# Fitting an antibody to the strands of a cupin domain

The surface this antibody covers is a stretch of β-strands and adjoining loops, where leucines, prolines and glycines lie alongside charged arginine and glutamate side chains. It belongs to a cupin domain-containing protein from Actinomycetes, and the sequence shown may be just one domain of it. Every structure and binding effect here is predicted by computation, not measured.

Target: MRTLALRGGARVAVVPAEWCDAFGVVIRGRVQLELRDSEPGPILGRGAGFWLRGTGVRALRNPGRRTAKVRVVTPGPARSPASRGTL

Starting antibody Fv: VH: QVQLQQSGPRLVRPSQTLSLTCAISGDTSTFGAVYWSWIRQSPSRGLEWLGRTLPFFLGGNKYAVSVESRITVNPDTSRNQFTLQLNSVTPEDTALYYCARDKFYRSGSYYFGYWGQGTLVTVSS VL: QSALTQPASVSGSPGQSITISCTGTSSNDISGKAVHWYQQHPDKAPKVLLYEDSKRASGVSSRFSGSKSGNTASLTISGLQAEDQADYHCQSLDSSNNAVFGGGTKLTVL

Predicted complex (target, then binder):
């Protein structure tokens, strides 16, 4: 489990290998989804939880000035969500 | 690039549940990662946003305060559809109902870029 | 009790220019927010005309232009034509990022 910190205007690419089985929760600030072709998507606020597998999301972007934080939970061997790994 | 096709009954009695379905066709690759909204229109109130779903995300549903106690918006990802349920309707719920897809820009503002054809629902005793 | 204020109706003659205003209310200030405009012909769904105050949607004539000054956005239609007769709606977001609309303006072309 780790926390991504996105400074104002920062962009973090959604890399399939890093996010395949990961679950994200916005714990501070807001993030904006970025879809294919850099198309802006919805803004997610504190408490929003998401799996990114199969969604077409390419990046997370901080649209604001304050640092946003996303808690990322990657299942370990003993803590992996059953064989499904996704919602 | 997407088309929204609405279906559902056009006459509902007071106290019953209004149910409408919006089916999405065309480019559905991002169905789960964009907002899908219900909006209604009446001569007295104009356009009124009711609620939305973000299908693949926990807490992705949101509703207008005016209807939040009576409304449910449910995605059906296997069929690329989403539904409106509005419970306990009264004649004040008579309106032209639209489904729509949100389209965003970088500041996080959005507008409704794709609309269904509209369904006039009459609530009468 | 619309969230944004528009005149109920405006009219003009072919070839003239007209302006439709959209003003925020005390509970829905738009001075720092984007305003979008929709055109709606009878029996049809609204279609986006302008977005982000002044940007034209694909296929929209340059006769349509938009601006915003303080808490008031404006849609201007130059060279008025019969097919411009329609309802026009402004839209923005409230403080919770929910869509809010103006009451709509019926444009009559005389």

Residues are numbered sequentially along each chain, not by an antibody scheme, and the binder's are marked heavy or light. Each candidate is made from the best design so far, the parent, and compared with it.

## CDR-H3 and CDR-H1

Candidate 1 combines heavy Arg106→Tyr and heavy Gly108→Asn. The arginine rests on target Pro40, near the like charge of target Arg61, and the glycine grazes target Gln32 and Ile43. Is this candidate worse at binding than the parent?

Result: No, they are predicted to be comparable, and the parent stays. Neither new side chain can be placed reliably, so we cannot tell whether easing the repulsion is offset by a loss elsewhere.

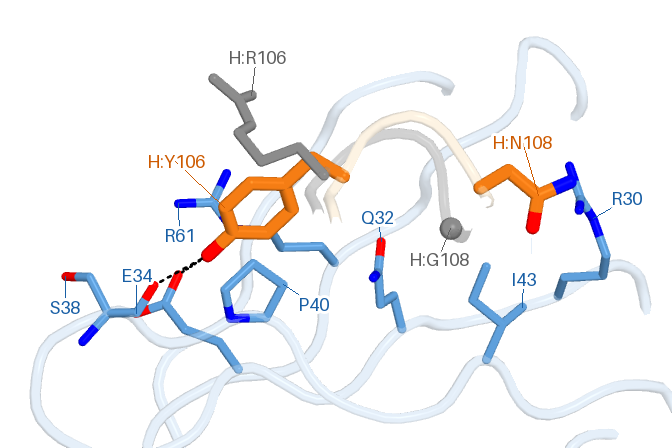
Heavy Arg106→Tyr and Gly108→Asn, with old side chains gray, new ones orange, and target residues including Gln32, Pro40 and Arg61 blue. The close-ups each come from a single predicted structure, whose polar contacts are dashed; the text goes by what most predictions agree on, which may be fewer bonds.

Candidate 2 pairs heavy Ala33→Leu with heavy Gly108→Ala. The original alanine sits against target Thr55, while the glycine skims target Gln32 and Ile43. Is binding lost?

Result: Yes, predicted binding declines. The new contacts are uncertain. Both edits add bulk, so crowding is plausible, but either could be responsible.

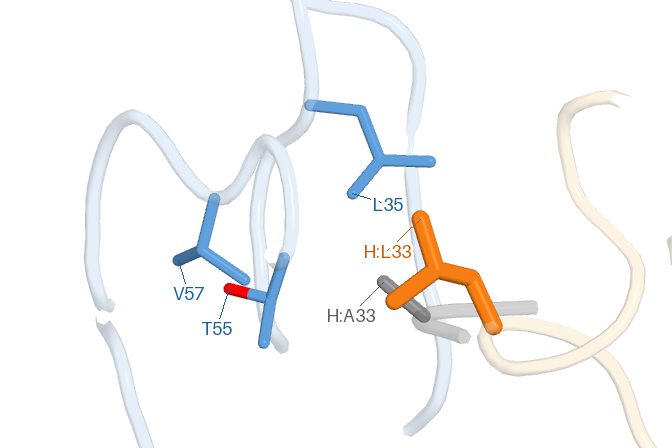
Heavy Ala33→Leu beside target Leu35, Thr55 and Val57.

Candidate 3, heavy Arg101→Tyr, replaces a residue that forms a salt bridge with target Glu39. Candidate and parent bind about equally: true or false?

Result: False; the candidate is predicted to bind worse. The tyrosine's position is unclear, but a neutral ring cannot form a salt bridge, which probably accounts for the loss.

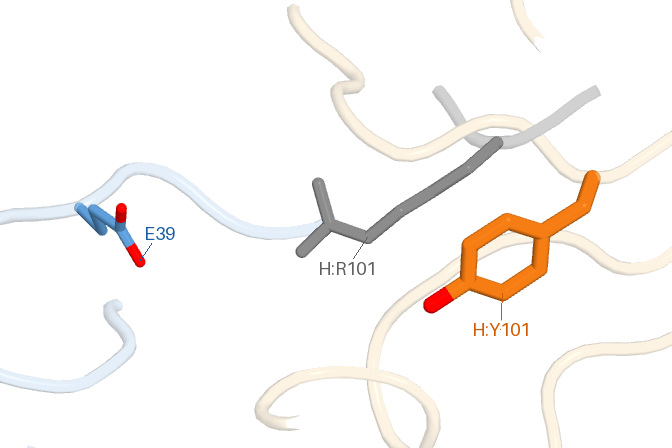
Heavy Arg101→Tyr beside target Glu39.

Candidate 4 carries heavy Val34→Leu and heavy Gly108→Leu. The valine only brushes target Leu35 and Pro42, as the glycine does target Gln32 and Ile43. Frankly, is this bad news for binding?

Result: Yes, modelled binding suffers. With no dependable placement for either leucine, the contacts offer no explanation.

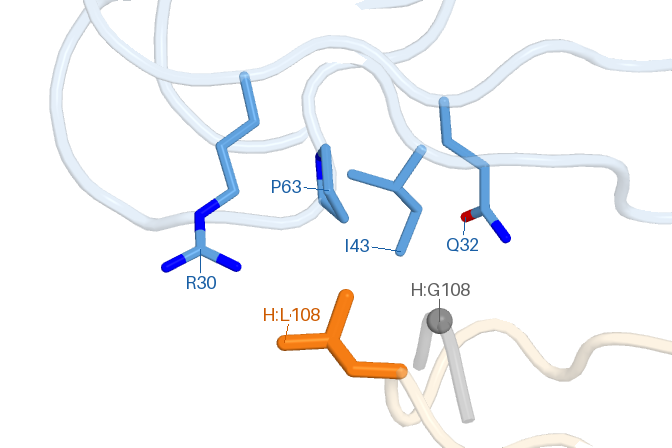
Heavy Gly108→Leu among target Arg30, Gln32, Ile43 and Pro63.

Candidate 5 is heavy Phe104→Thr. The ring lies across target Pro40, Gly41 and Pro42. A basic question: what does the edit do to affinity?

Result: It leaves predicted affinity about the same, and the parent stays. Threonine keeps only the contact with target Gly41, while heavy Arg106 gains packing against target Arg61. Either the ring contributes little or that gain compensates.

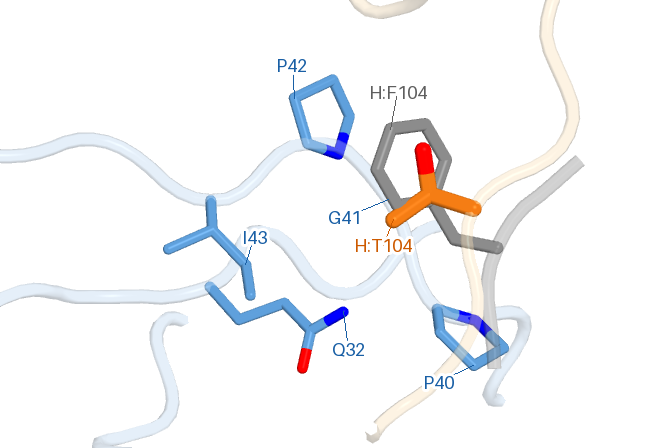
Heavy Phe104→Thr beside target Pro40, Gly41 and Pro42.

## CDR-H2 and the surrounding loops

Candidate 6 is heavy Leu58→Ser. The leucine touches target Phe23 and Gly49, and its backbone hydrogen-bonds to that glycine's backbone. Is binding tightened or loosened?

Result: Seemingly neither, by the prediction, so the parent stays. The serine's contacts are uncertain, but the tie suggests that leucine's greasy side chain adds little.

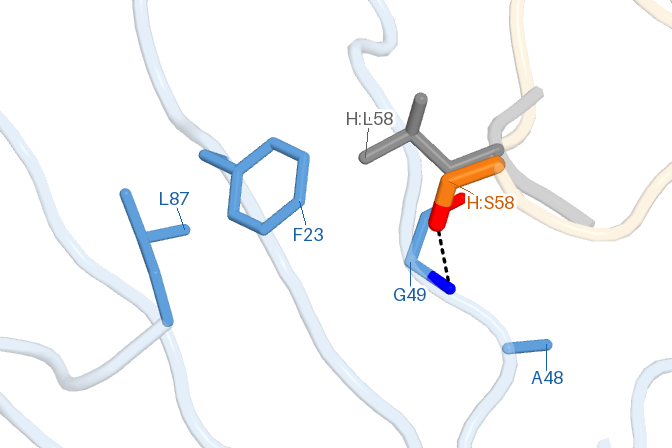
Heavy Leu58→Ser near target Phe23, Ala48 and Gly49.

Candidate 7 joins heavy Phe56→Leu to light Asn97→Glu. The phenylalanine leans on target Thr55, and the asparagine, in CDR-L3, just reaches target Arg30. Does this candidate bind worse than the parent?

Result: No, it is predicted to bind better, and both edits carry forward. Leucine keeps the contact with target Thr55, glutamate forms a salt bridge with target Arg30, and heavy Arg106 gains packing against target Arg61. The new charge pair is an appealing explanation, although neither edit is tested alone.

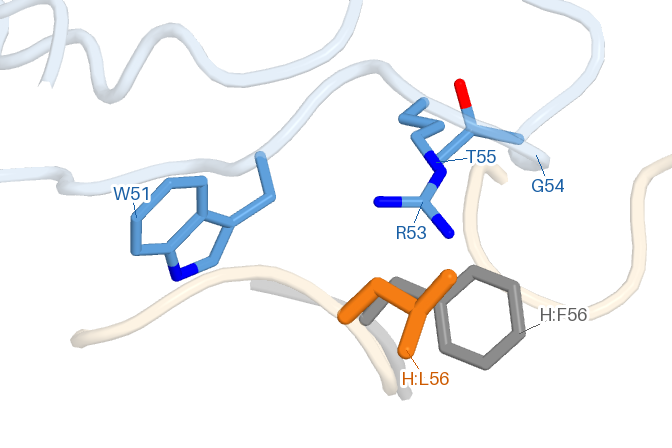
Heavy Phe56→Leu near target Trp51, Gly54 and Thr55.

Candidate 8 combines heavy Leu54→Ile and heavy Leu58→Phe. The first leucine rests on target Pro42; the second meets target Phe23 and Gly49, with a backbone hydrogen bond to the latter. Is binding lost here?

Result: Yes, computed binding declines. The new residues keep the same partners and the hydrogen bond, so the contacts do not reveal why.

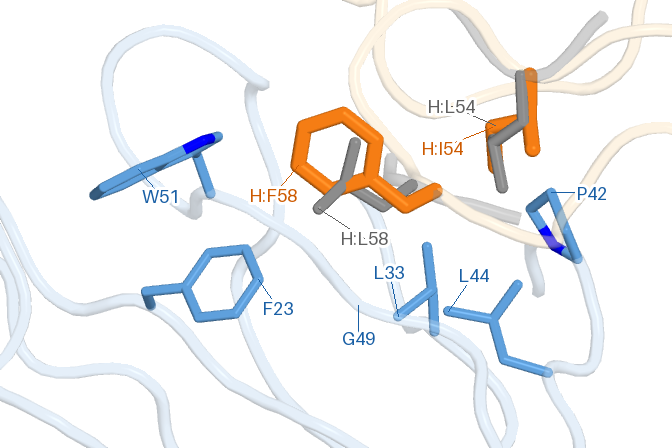
Heavy Leu54→Ile and Leu58→Phe with target Phe23, Pro42 and Gly49.

Candidate 9, heavy Leu56→Trp, changes the residue now lying against target Thr55. Suppose we claim that it binds about as well as the parent. True or false?

Result: False; its predicted binding is weaker. Tryptophan still meets target Thr55, but heavy Ala33 loses its packing there. The large ring may nudge the neighbouring loop away.

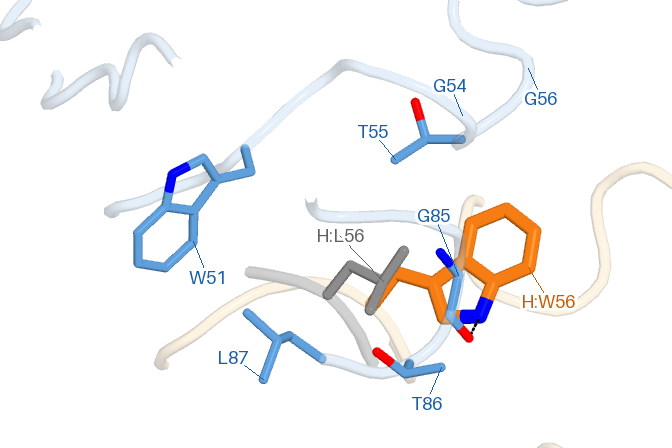
Heavy Leu56→Trp near target Trp51, Gly54, Thr55 and Gly56.

Candidate 10 carries heavy Ala33→Trp and heavy Arg101→Tyr. In this parent the alanine sits on target Thr55, and the arginine only grazes target Leu35 and Glu39. Does this spell trouble for binding?

Result: Yes, predicted binding suffers badly. Neither ring has a trustworthy position. The tyrosine edit was unfavourable alone in an earlier parent, and tryptophan may add crowding, but their shares cannot be separated.

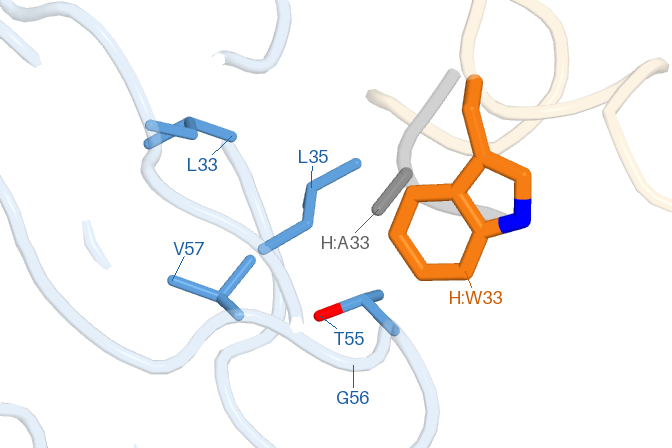
Heavy Ala33→Trp among target Leu33, Leu35, Thr55 and Val57.

Candidate 11 is heavy Leu58→Pro. The leucine still contacts target Phe23 and Gly49 and makes its backbone hydrogen bond to the glycine. Put simply, what happens to affinity?

Result: Predicted affinity rises greatly, and this becomes the parent. Proline loses the hydrogen bond and scarcely meets target Gly49, yet heavy Leu56 now reaches target Leu33. Because proline restricts the backbone, it may favour a loop shape that seats its neighbours better.

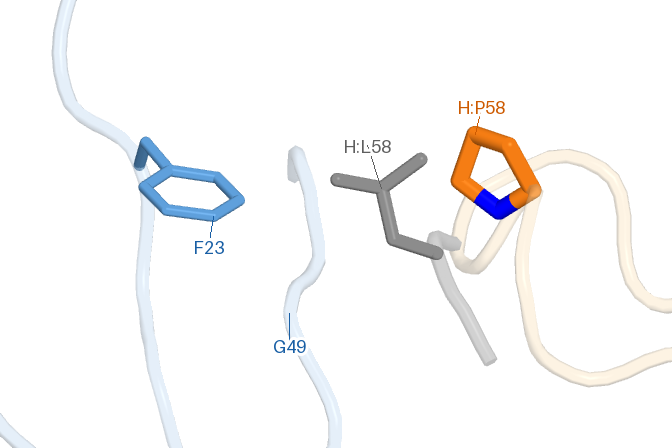
Heavy Leu58→Pro beside target Phe23 and Gly49.

Candidate 12 is heavy Phe57→Ser. In this parent the ring lies against target Leu44 and Ala48. Does binding tighten or loosen?

Result: It tightens, by the look of the prediction, and the edit is kept. Serine hydrogen-bonds to the backbone of target Gly49, and heavy Pro58 settles against target Trp51. A small polar side chain probably suits this exposed backbone and lets the loop approach more closely.

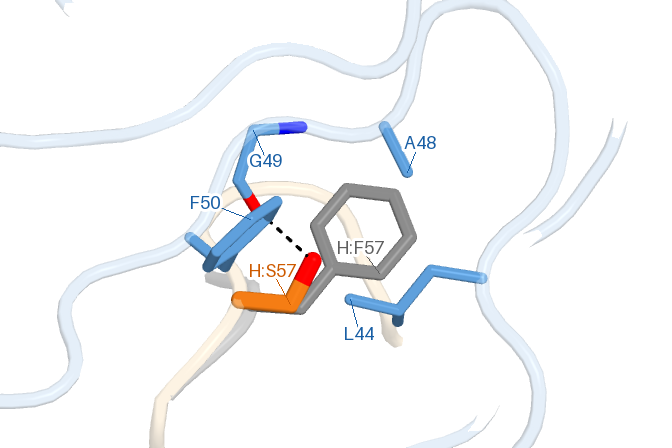
Heavy Phe57→Ser with target Leu44, Ala48, Gly49 and Phe50.

## Around target Thr55 and Pro42

Candidate 13 is heavy Ala33→Val. The alanine now lightly touches target Leu33, Leu35, Pro42, Thr55 and Val57. Is this candidate a worse binder than the parent?

Result: Yes, far worse in the prediction. Valine presses against target Leu35, Thr55 and Val57, but heavy Pro58 loses target Trp51. The added bulk may act as a wedge, gaining local contact while lifting CDR-H2.

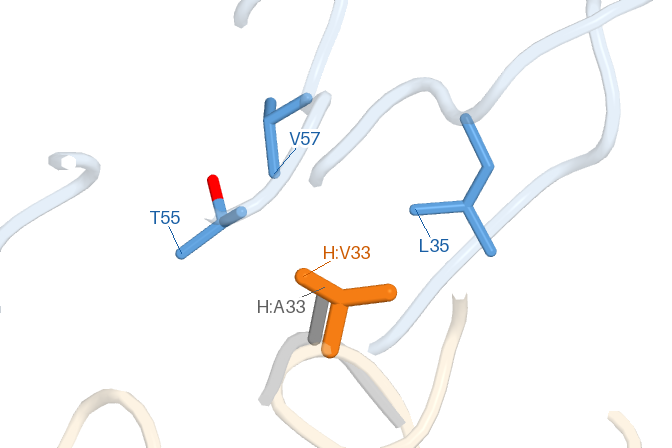
Heavy Ala33→Val beside target Leu35, Thr55 and Val57.

Candidate 14 pairs heavy Leu56→Ile with light Glu97→Asp. The leucine nestles among target Leu33, Phe50 and Thr55 and shares a backbone hydrogen bond with target Trp51. The glutamate pairs with target Arg30. Do we lose binding?

Result: Yes, predicted binding falls steeply. Isoleucine loses target Leu33 while keeping the other contacts, and aspartate makes no lasting contact with the target. Earlier branching in one and a shorter chain in the other probably cost reach, though either edit could dominate.

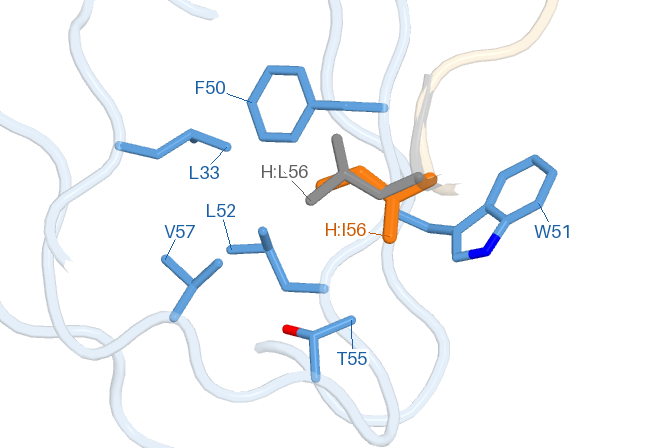
Heavy Leu56→Ile among target Leu33, Phe50, Trp51 and Thr55.

Candidate 15 combines heavy Tyr35→Trp and heavy Phe104→Ser. Both old rings rest on target Pro42, and the phenylalanine also covers target Gly41. True or false: candidate and parent bind about equally?

Result: True, as modelled, and the parent stays. Tryptophan keeps target Pro42, while serine keeps only target Gly41. Together with the earlier threonine, this suggests that heavy position 104 does not need a ring.

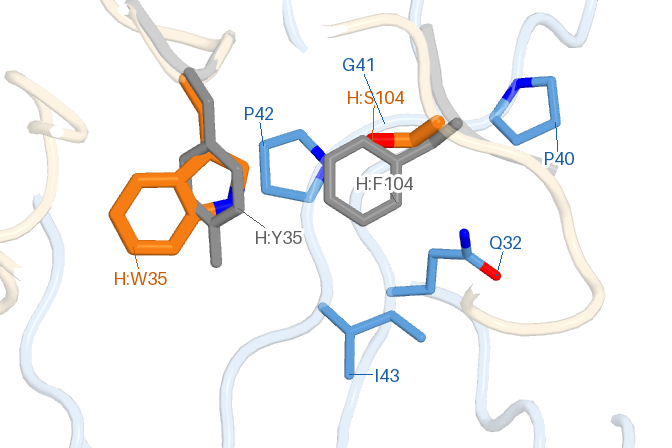
Heavy Tyr35→Trp and Phe104→Ser near target Pro40, Gly41 and Pro42.

## The whole interface

The best design overall is candidate 12, predicted to bind far better than the start, with a confidently modelled interface. It carries heavy Phe56→Leu, Phe57→Ser and Leu58→Pro, plus light Asn97→Glu.

Final design: VH: QVQLQQSGPRLVRPSQTLSLTCAISGDTSTFGAVYWSWIRQSPSRGLEWLGRTLPLSPGGNKYAVSVESRITVNPDTSRNQFTLQLNSVTPEDTALYYCARDKFYRSGSYYFGYWGQGTLVTVSS VL: QSALTQPASVSGSPGQSITISCTGTSSNDISGKAVHWYQQHPDKAPKVLLYEDSKRASGVSSRFSGSKSGNTASLTISGLQAEDQADYHCQSLDSSENAVFGGGTKLTVL

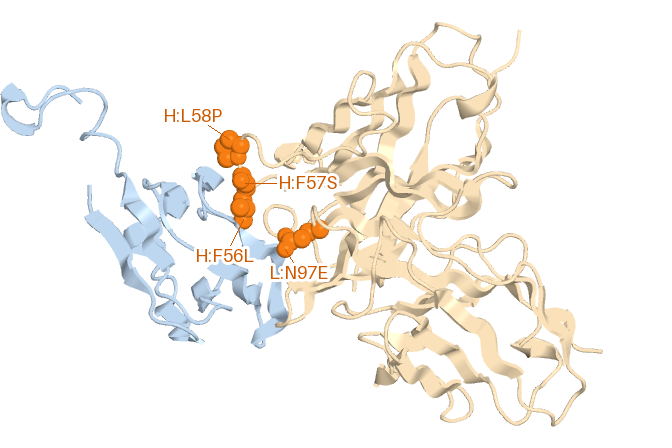
The final complex, with the target pale blue, the binder pale orange, and side chains that differ from the start as orange spheres.

So what does this target want? In CDR-H2, the predictions favour fit over bulk. Heavy Leu56 reaches target Leu33, Phe50 and Thr55, a small polar heavy Ser57 bonds to the backbone of target Gly49, and heavy Pro58 probably shapes the loop while resting on target Trp51.

They also favour opposite charges with enough reach: heavy Arg101 against target Glu39 and, on evidence from paired edits, light Glu97 against target Arg30. Heavy Asp27 and Lys103 form further salt bridges, to target Arg36 and Glu39 respectively, but are never varied. Heavy Tyr35 and Leu54 supply nonpolar cover for target Pro42, while heavy position 104 tolerates small polar residues.

Finally, the predictions favour keeping heavy Ala33 small, since every candidate that enlarges it fares worse. They argue against tryptophan at heavy position 56, against tyrosine in place of heavy Arg101, and against the seemingly mild pairing of heavy Ile56 with light Asp97.